The target is a nuclear transport factor 2 family protein from Microbacterium.

Target sequence: MDELTWQDLQEIQELKAQYFYWMDNKKWEALRRVFTDDARFEGFPFEMTGPDDWVDGLRSFFTGVVSQHRGTNPRFRQVADRKVRGIWSMTDHLTWEPDAKVYRGIEIPGMYGLYGYGYYEEEYVRTEAGWRIEFMRLTRVRIDPLVDLKVPTPAYDTPAPTLDWV

Starting binder: MKRRVFRLDTENYDSYITLEKDGKGEYFVEVDSFDKKTGKTKIKTKKISKAQFDFYLQFFSISPGFELIEEYDEN

Folding the sequences together gives this model.
């Protein structure tokens, strides 16, 4: 079994940063390529058989939602040849128009968003094309609803970063 | 049968969210909201999947502000 290198850890961290960036910028084709074809998911409210169904579920959920996802303080352990487990502290900030049917098709009047807190527990595998996510579990510890504030959803013409800057 | 009712009482709305699995094994969510500024009530009921039911149950159970006020399980 080849030892895990600092370069491997840097590549895994880059992969996870791409996951967040593609999700927050709704680049669903790019997000799909973060995962192996046989990737498995836990902690998501979708009926799914693999990563294509998972991405389709997210696309539907994030329609009309402005999101900022963050992962911090990762810890890693090599568990087999070319296979690593990681755990990340996770936070997210989601907002939407109060009248939008954004939260899985249910409207709660006055609720315009949430802060979520939890963990990602993941398995990564080194492929010929680089590191990929093969398993992802989201465990939510706490979700704080945002209520009664008139939150300006960013205008449709919200500034965006240059997608291929890096 | 399984039924859970959560209350979210905010400055502008008093909302009751009911999650129910009926005797036929079908799943539902109902949102019953009183608008404190207009005095009007809005009620919406929707049939949902088991995956959505399980998600909503978890979401409301771990979200400060949502208070569980009714819990019923049939033997």
């Amino acid at each position: 079994m080849d030892e895990l290198t600092w370069q491997d850890l840097q590549e895994i961290q880059e992969l996870k940063a791409q996951y967040f960036y593609w999700m927050d910028n709704k680049k669903w084709e790019a997000l799909r390529r973060v995962f192996t074809d046989d990737a498995r998911f836990e902690g998501f409210p979708f009926e799914m058989t693999g990563p294509d169904d998972w991405v389709d579920g997210l696309r539907s959920f994030f329609t009309g939602v402005v999101s900022q996802h963050r992962g911090t303080n990762p810890r890693f352990r090599q568990v087999a040849d070319r296979k690593v487990r990681g755990i990340w502290s996770m936070t997210d900030h989601l907002t939407w128009e109060p009248d939008a049917k954004v939260y899985r098709g249910i409207e709660i009047p006055g609720m315009y968003g949430l802060y979520g807190y939890g963990y990602y527990e993941e398995e990564y595998v080194r492929t010929e094309a680089g590191w990929r996510i093969e398993f992802m579990r989201l465990t939510r510890v706490r979700i704080d609803p945002l209520v009664d504030l008139k939150v300006p959803t960013p205008a449709y013409d919200t500034p965006a970063p240059t997608l291929d800057w890096v | 049968m399984k039924r859970r009712v959560f209350r979210l009482d905010t400055e502008n709305y008093d909302s009751y969210i009911t999650l129910e699995k009926d005797g036929k094994g079908e799943y539902f969510v109902e949102v019953d909201s009183f608008d404190k500024k207009t005095g009007k009530t809005k009620i919406k009921t929707k049939k949902i999947s088991k995956a959505q039911f399980d998600f909503y149950l978890q979401f409301f159970s771990i979200s400060p502000g949502f208070e569980l006020i009714e819990e019923y399980d049939e033997n």

All structures and binding effects here are computed, not measured.

## Mutant 1: F55->M

Problem: Suppose F55->M is introduced into the binder's helix. What happens to binding?

Solution: Little change is predicted. Methionine keeps contact with target P45 and R104 but loses Y103, so the ring seems dispensable. The starting binder remains the current lead.

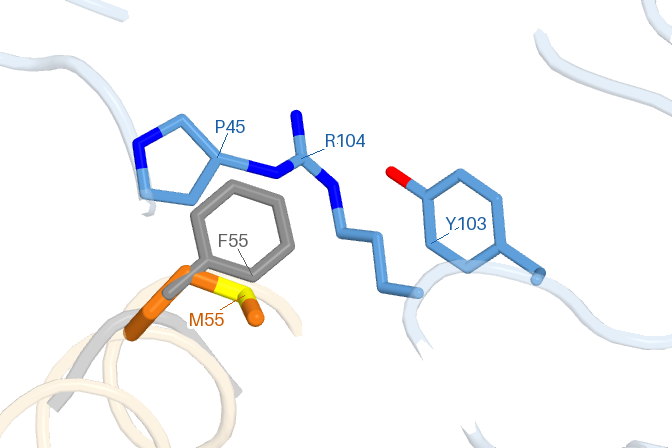
F55->M beside target P45, Y103 and R104, with the old side chain gray, the new one orange and target residues blue. Each close-up shows one of several predicted models, with close polar atoms joined by dashes; the text follows the consensus of the predictions, so the two can differ.

## Mutant 2: I62->Q

Problem: Does I62->Q, at the helix's end, damage the interface?

Solution: No, predicted binding holds. Glutamine trades packing against target I143 for a hydrogen bond to R140's backbone, while the backbone bond to I143 survives. The current lead keeps isoleucine.

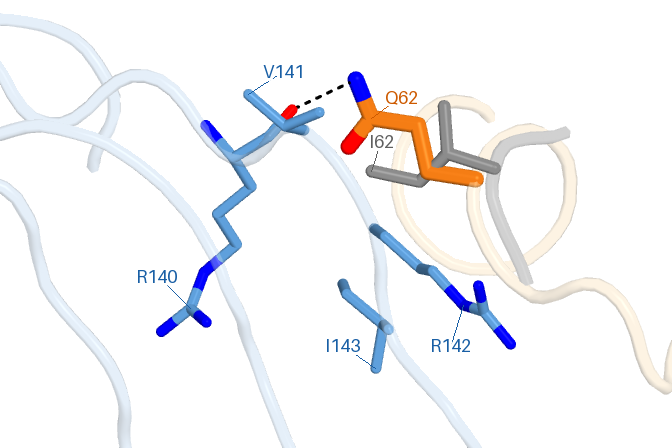
I62->Q beside target R140 through I143.

## Mutant 3: V31->Y/I62->W

Problem: Does V31->Y/I62->W, in the third strand and helix, make the binder stick better?

Solution: No, modelled binding stays roughly level. Tyrosine adds hydrogen bonds to the target backbone at G105 and E107, but tryptophan finds no stable contact and the binder shifts. Gains and losses may cancel; neither mutation is kept.

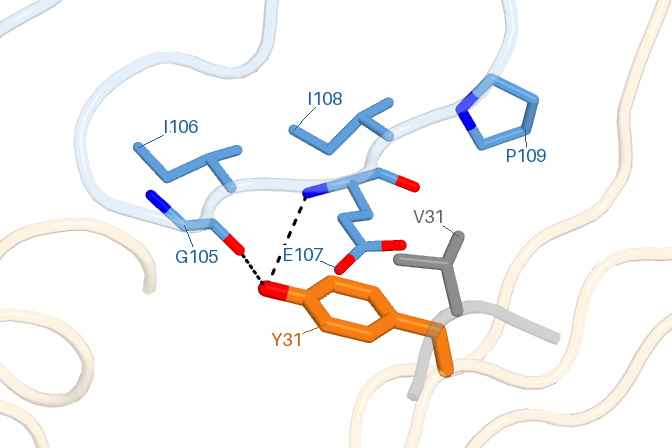
V31->Y beside target G105 through P109.

## Mutant 4: Y13->R

Problem: Does Y13->R, in the second strand, make a stronger or weaker candidate?

Solution: Weaker, the prediction suggests. Tyrosine lies against target P109 and G110, a surface that plausibly suits a flat ring. The mutant cannot be placed reliably, so its contacts are unknown. Tyrosine stays.

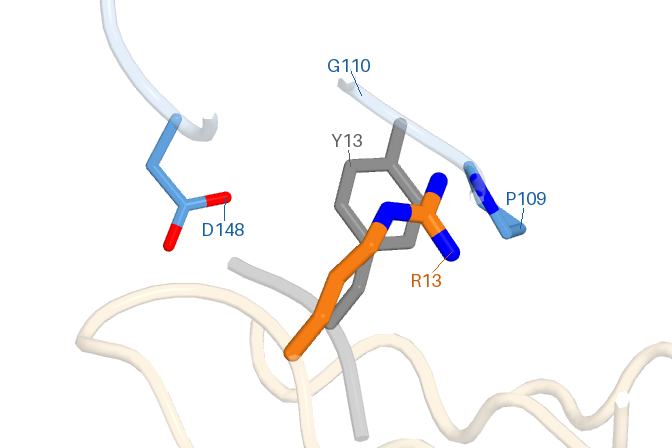
Y13->R beside target P109, G110 and D148.

## Mutant 5: F59->E

Problem: If F59->E is made in the helix, does binding suffer?

Solution: No, predicted binding actually improves. Phenylalanine touches target Y103, M111 and I143; glutamate keeps I143 and forms a salt bridge with R140. A flexible side chain may fit this partly charged patch better than a rigid ring. This mutant becomes the current lead.

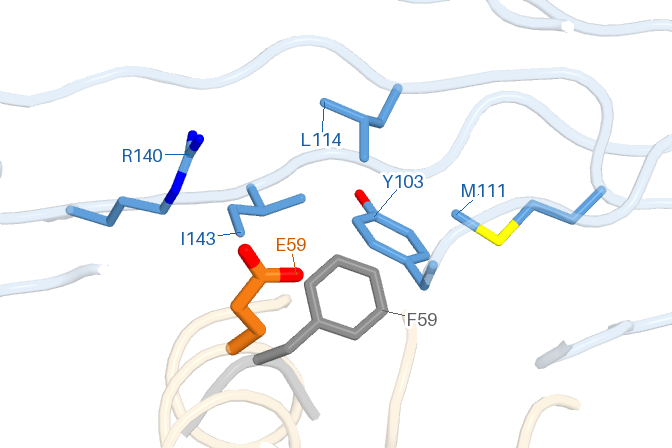
F59->E beside target Y103, M111, R140 and I143.

## Mutant 6: T10->R/V31->M

Problem: Suppose we introduce T10->R/V31->M, in a loop and the third strand. How does binding respond?

Solution: It is predicted to weaken. Arginine replaces threonine's hydrogen bond to target D148 with one to P109's backbone, and methionine reaches target I108. Binder N12 and I62 also lose hydrogen bonds. Neither mutation can be blamed alone, and both are dropped.

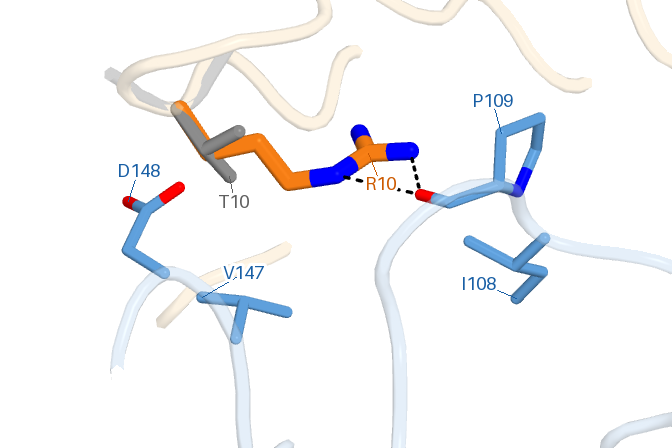
T10->R beside target P109, V147 and D148.

## Mutant 7: K46->M

Problem: Can you tell whether K46->M, in the fourth strand, harms the interface?

Solution: Binding is expected to hold. Lysine only grazes target G105, whereas methionine rests against K101 and I106, with no evident benefit. The current lead stands.

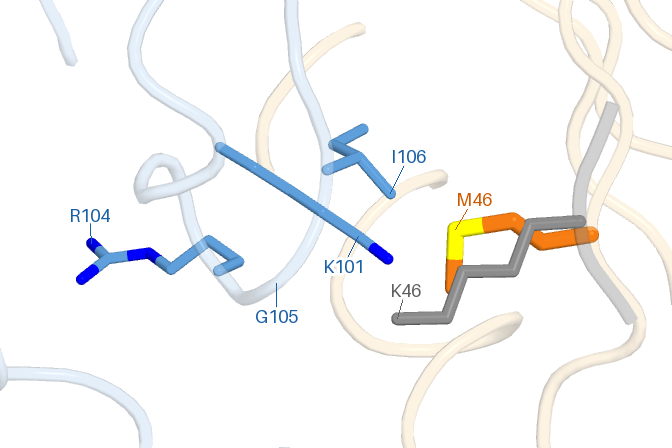
K46->M beside target K101, G105 and I106.

## Mutant 8: K44->R

Problem: Does K44->R, on the same strand, tighten binding?

Solution: No, computed binding hardly moves. Both side chains form a salt bridge with target E107, so either positive group appears adequate. Lysine stays.

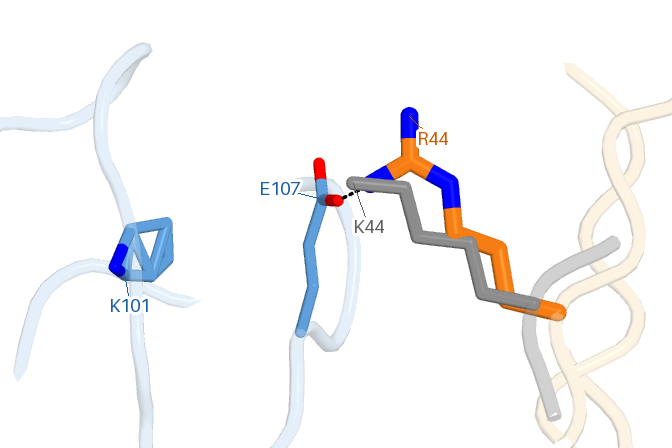
K44->R beside target K101 and E107.

## Mutant 9: F55->L/E59->K

Problem: Is the helix mutant F55->L/E59->K a stronger or weaker candidate?

Solution: Far weaker, by prediction. In the current lead, F55 touches target P45 and E59 pairs with target R140. Lysine may repel that arginine, but the mutant has no dependable bound structure, and leucine could contribute too. Both are discarded.

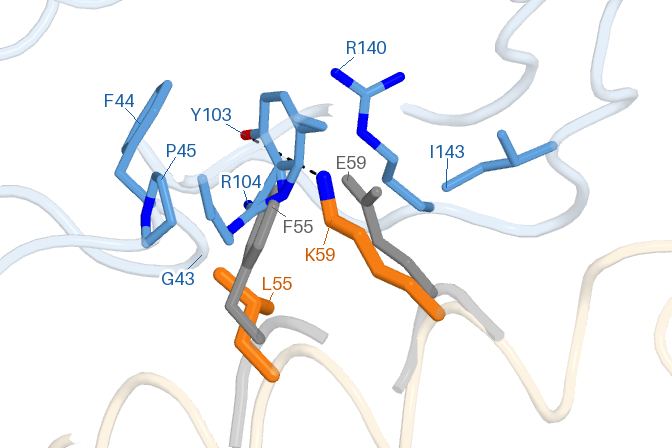
F55->L/E59->K beside target P45, R104, R140 and I143.

## Mutant 10: I62->P

Problem: If I62->P is made at the helix's end, does binding suffer?

Solution: No, it holds steady in the model. Isoleucine spans target R140 through I143; proline touches only R142 and loses the backbone bond to I143. New helix contacts with target G43 and F46 may compensate. Isoleucine remains.

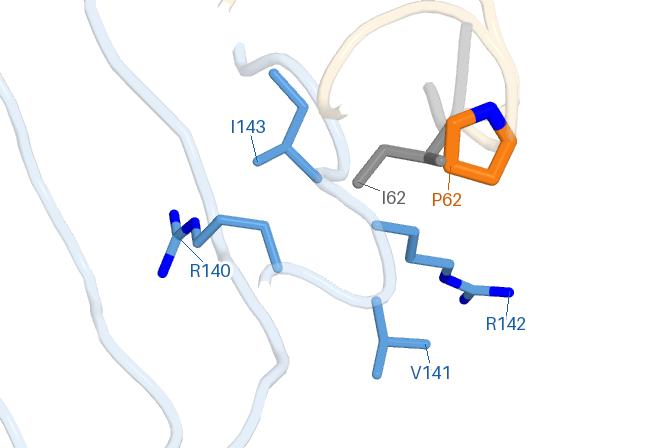
I62->P beside target R140 through I143.

## Mutant 11: E11->M

Problem: Suppose the loop receives E11->M. What happens to binding?

Solution: Little change is expected. Methionine keeps the backbone hydrogen bond to target D148 and adds packing there, while binder T10, N12 and I62 each lose a hydrogen bond. The current lead is unchanged.

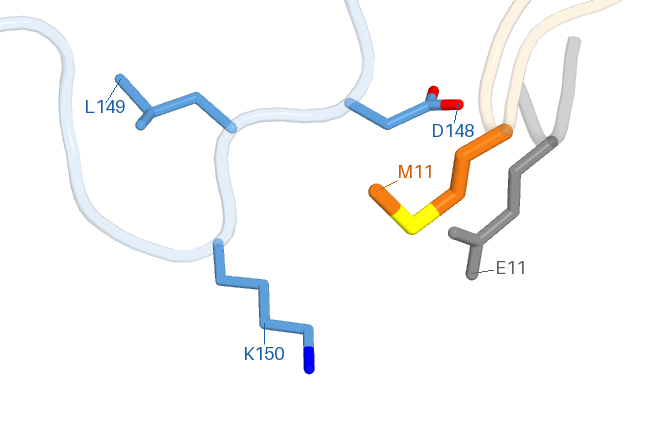
E11->M beside target D148 through K150.

## Mutant 12: E11->D/A51->V

Problem: Does E11->D/A51->V, in the loop and helix, damage the interface?

Solution: No, it benefits predicted binding. Aspartate gains a salt bridge with target K150, despite lying near the negative D148. Valine extends alanine's contact with target P45 to F46 and E47. Either or both may help, and both enter the current lead.

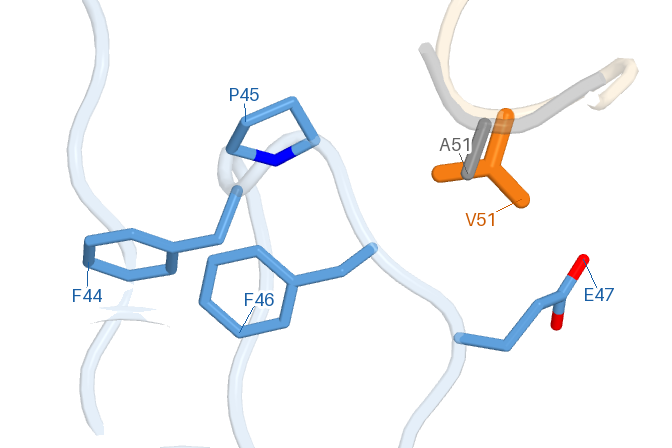
A51->V beside target F44 through E47.

## Mutant 13: D11->R/Q58->F

Problem: In your view, does D11->R/Q58->F, in the loop and helix, make the binder stick better?

Solution: No, modelled binding worsens. Arginine forfeits the bridge to target K150, and binder I62 loses its hold on target I143. Phenylalanine, like glutamine, merely brushes target R140. The charge reversal is a plausible cause, though untested alone. Neither mutation is kept.

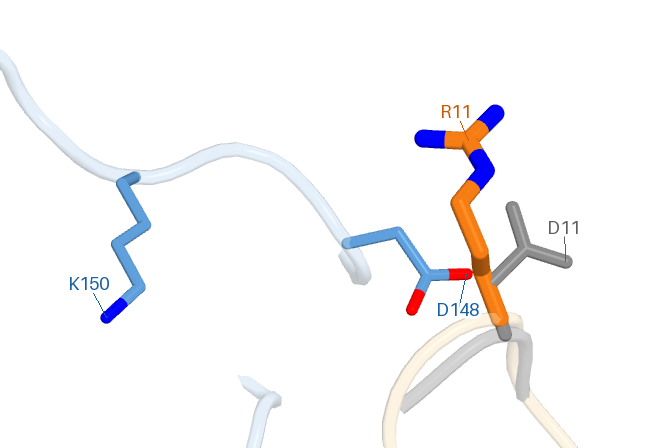
D11->R beside target D148 and K150.

## Mutant 14: E59->M

Problem: Does E59->M, in the helix, give a stronger or weaker candidate?

Solution: Neither; the predictions are about equal. Glutamate now bridges target R104 and R140 and hydrogen-bonds to Y103. Methionine simply nestles against Y103 and I143, suggesting that flexible nonpolar packing can replace charge pairing. Glutamate stays.

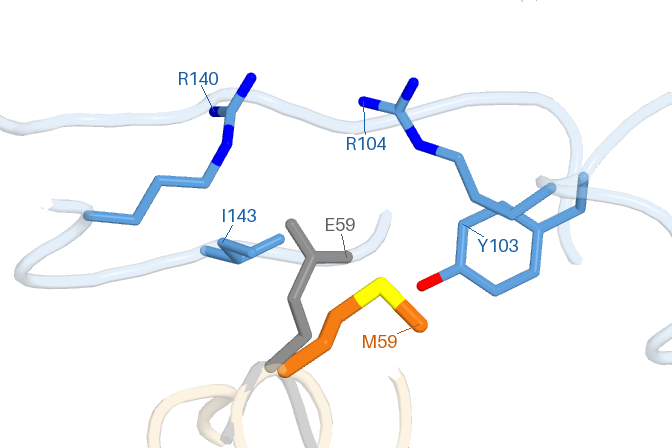
E59->M beside target Y103, R104, R140 and I143.

## Mutant 15: P64->A

Problem: If P64->A is made in the loop after the helix, does binding suffer?

Solution: No, it is predicted to improve. Proline touches target R142 but has no backbone NH. Alanine has one and forms a backbone hydrogen bond with target I143, which may outweigh binder S63 losing its own bond there. This mutant becomes the current lead.

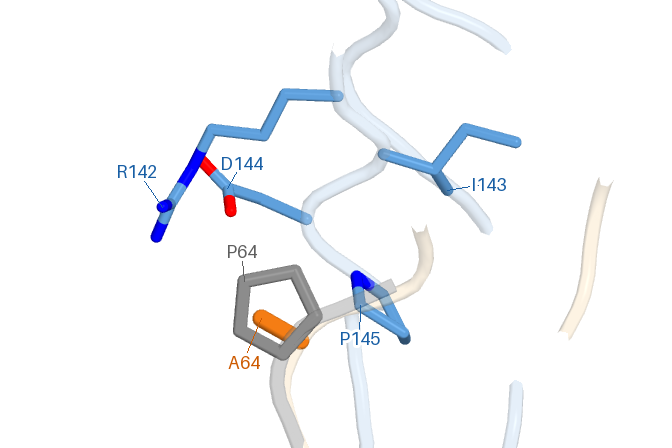
P64->A beside target R142 through P145.

## Mutant 16: V51->D/I62->A

Problem: Suppose the helix receives V51->D/I62->A. What happens to binding?

Solution: It is predicted to weaken sharply. Aspartate scarcely reaches valine's patch, target P45 through E47, perhaps repelled by E47. Alanine keeps the backbone bond to target I143 but loses isoleucine's packing. Since position 62 tolerates other replacements, aspartate is the likelier, though unproven, cause. Both are dropped.

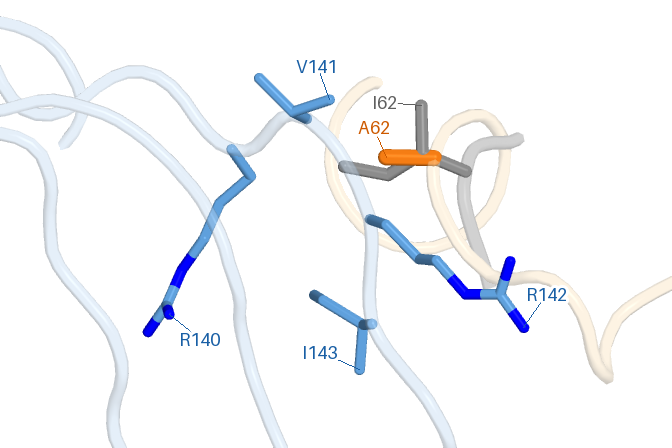
I62->A beside target R140 through I143.

## What the target wants

The best design carries E11->D/A51->V/F59->E/P64->A and is predicted to bind far better than the starting binder.

Final sequence: MKRRVFRLDTDNYDSYITLEKDGKGEYFVEVDSFDKKTGKTKIKTKKISKVQFDFYLQEFSISAGFELIEEYDEN

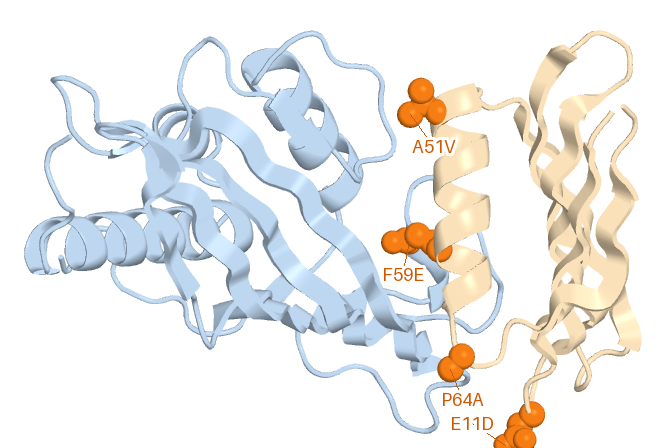
The final complex, with the target pale blue, the binder pale orange and mutated side chains as orange spheres.

Along the binder's helix, the predictions favor nonpolar valine at 51 against target P45 through E47, and flexible glutamate or methionine at 59 near target Y103 and I143. Just beyond, they favor alanine at 64, its backbone bonded to target I143. Elsewhere they favor keeping Y13 against target P109 and G110, with T10, D11 and N12 gripping target D148 and D11 pairing with target K150. The support for D11 and V51 is joint.

Binder positions 44, 46, 55 and 62 tolerate some substitution. The predictions disfavor arginine at 13 and, on evidence from paired mutations only, positive charge at 10, 11 or 59 and negative charge at 51.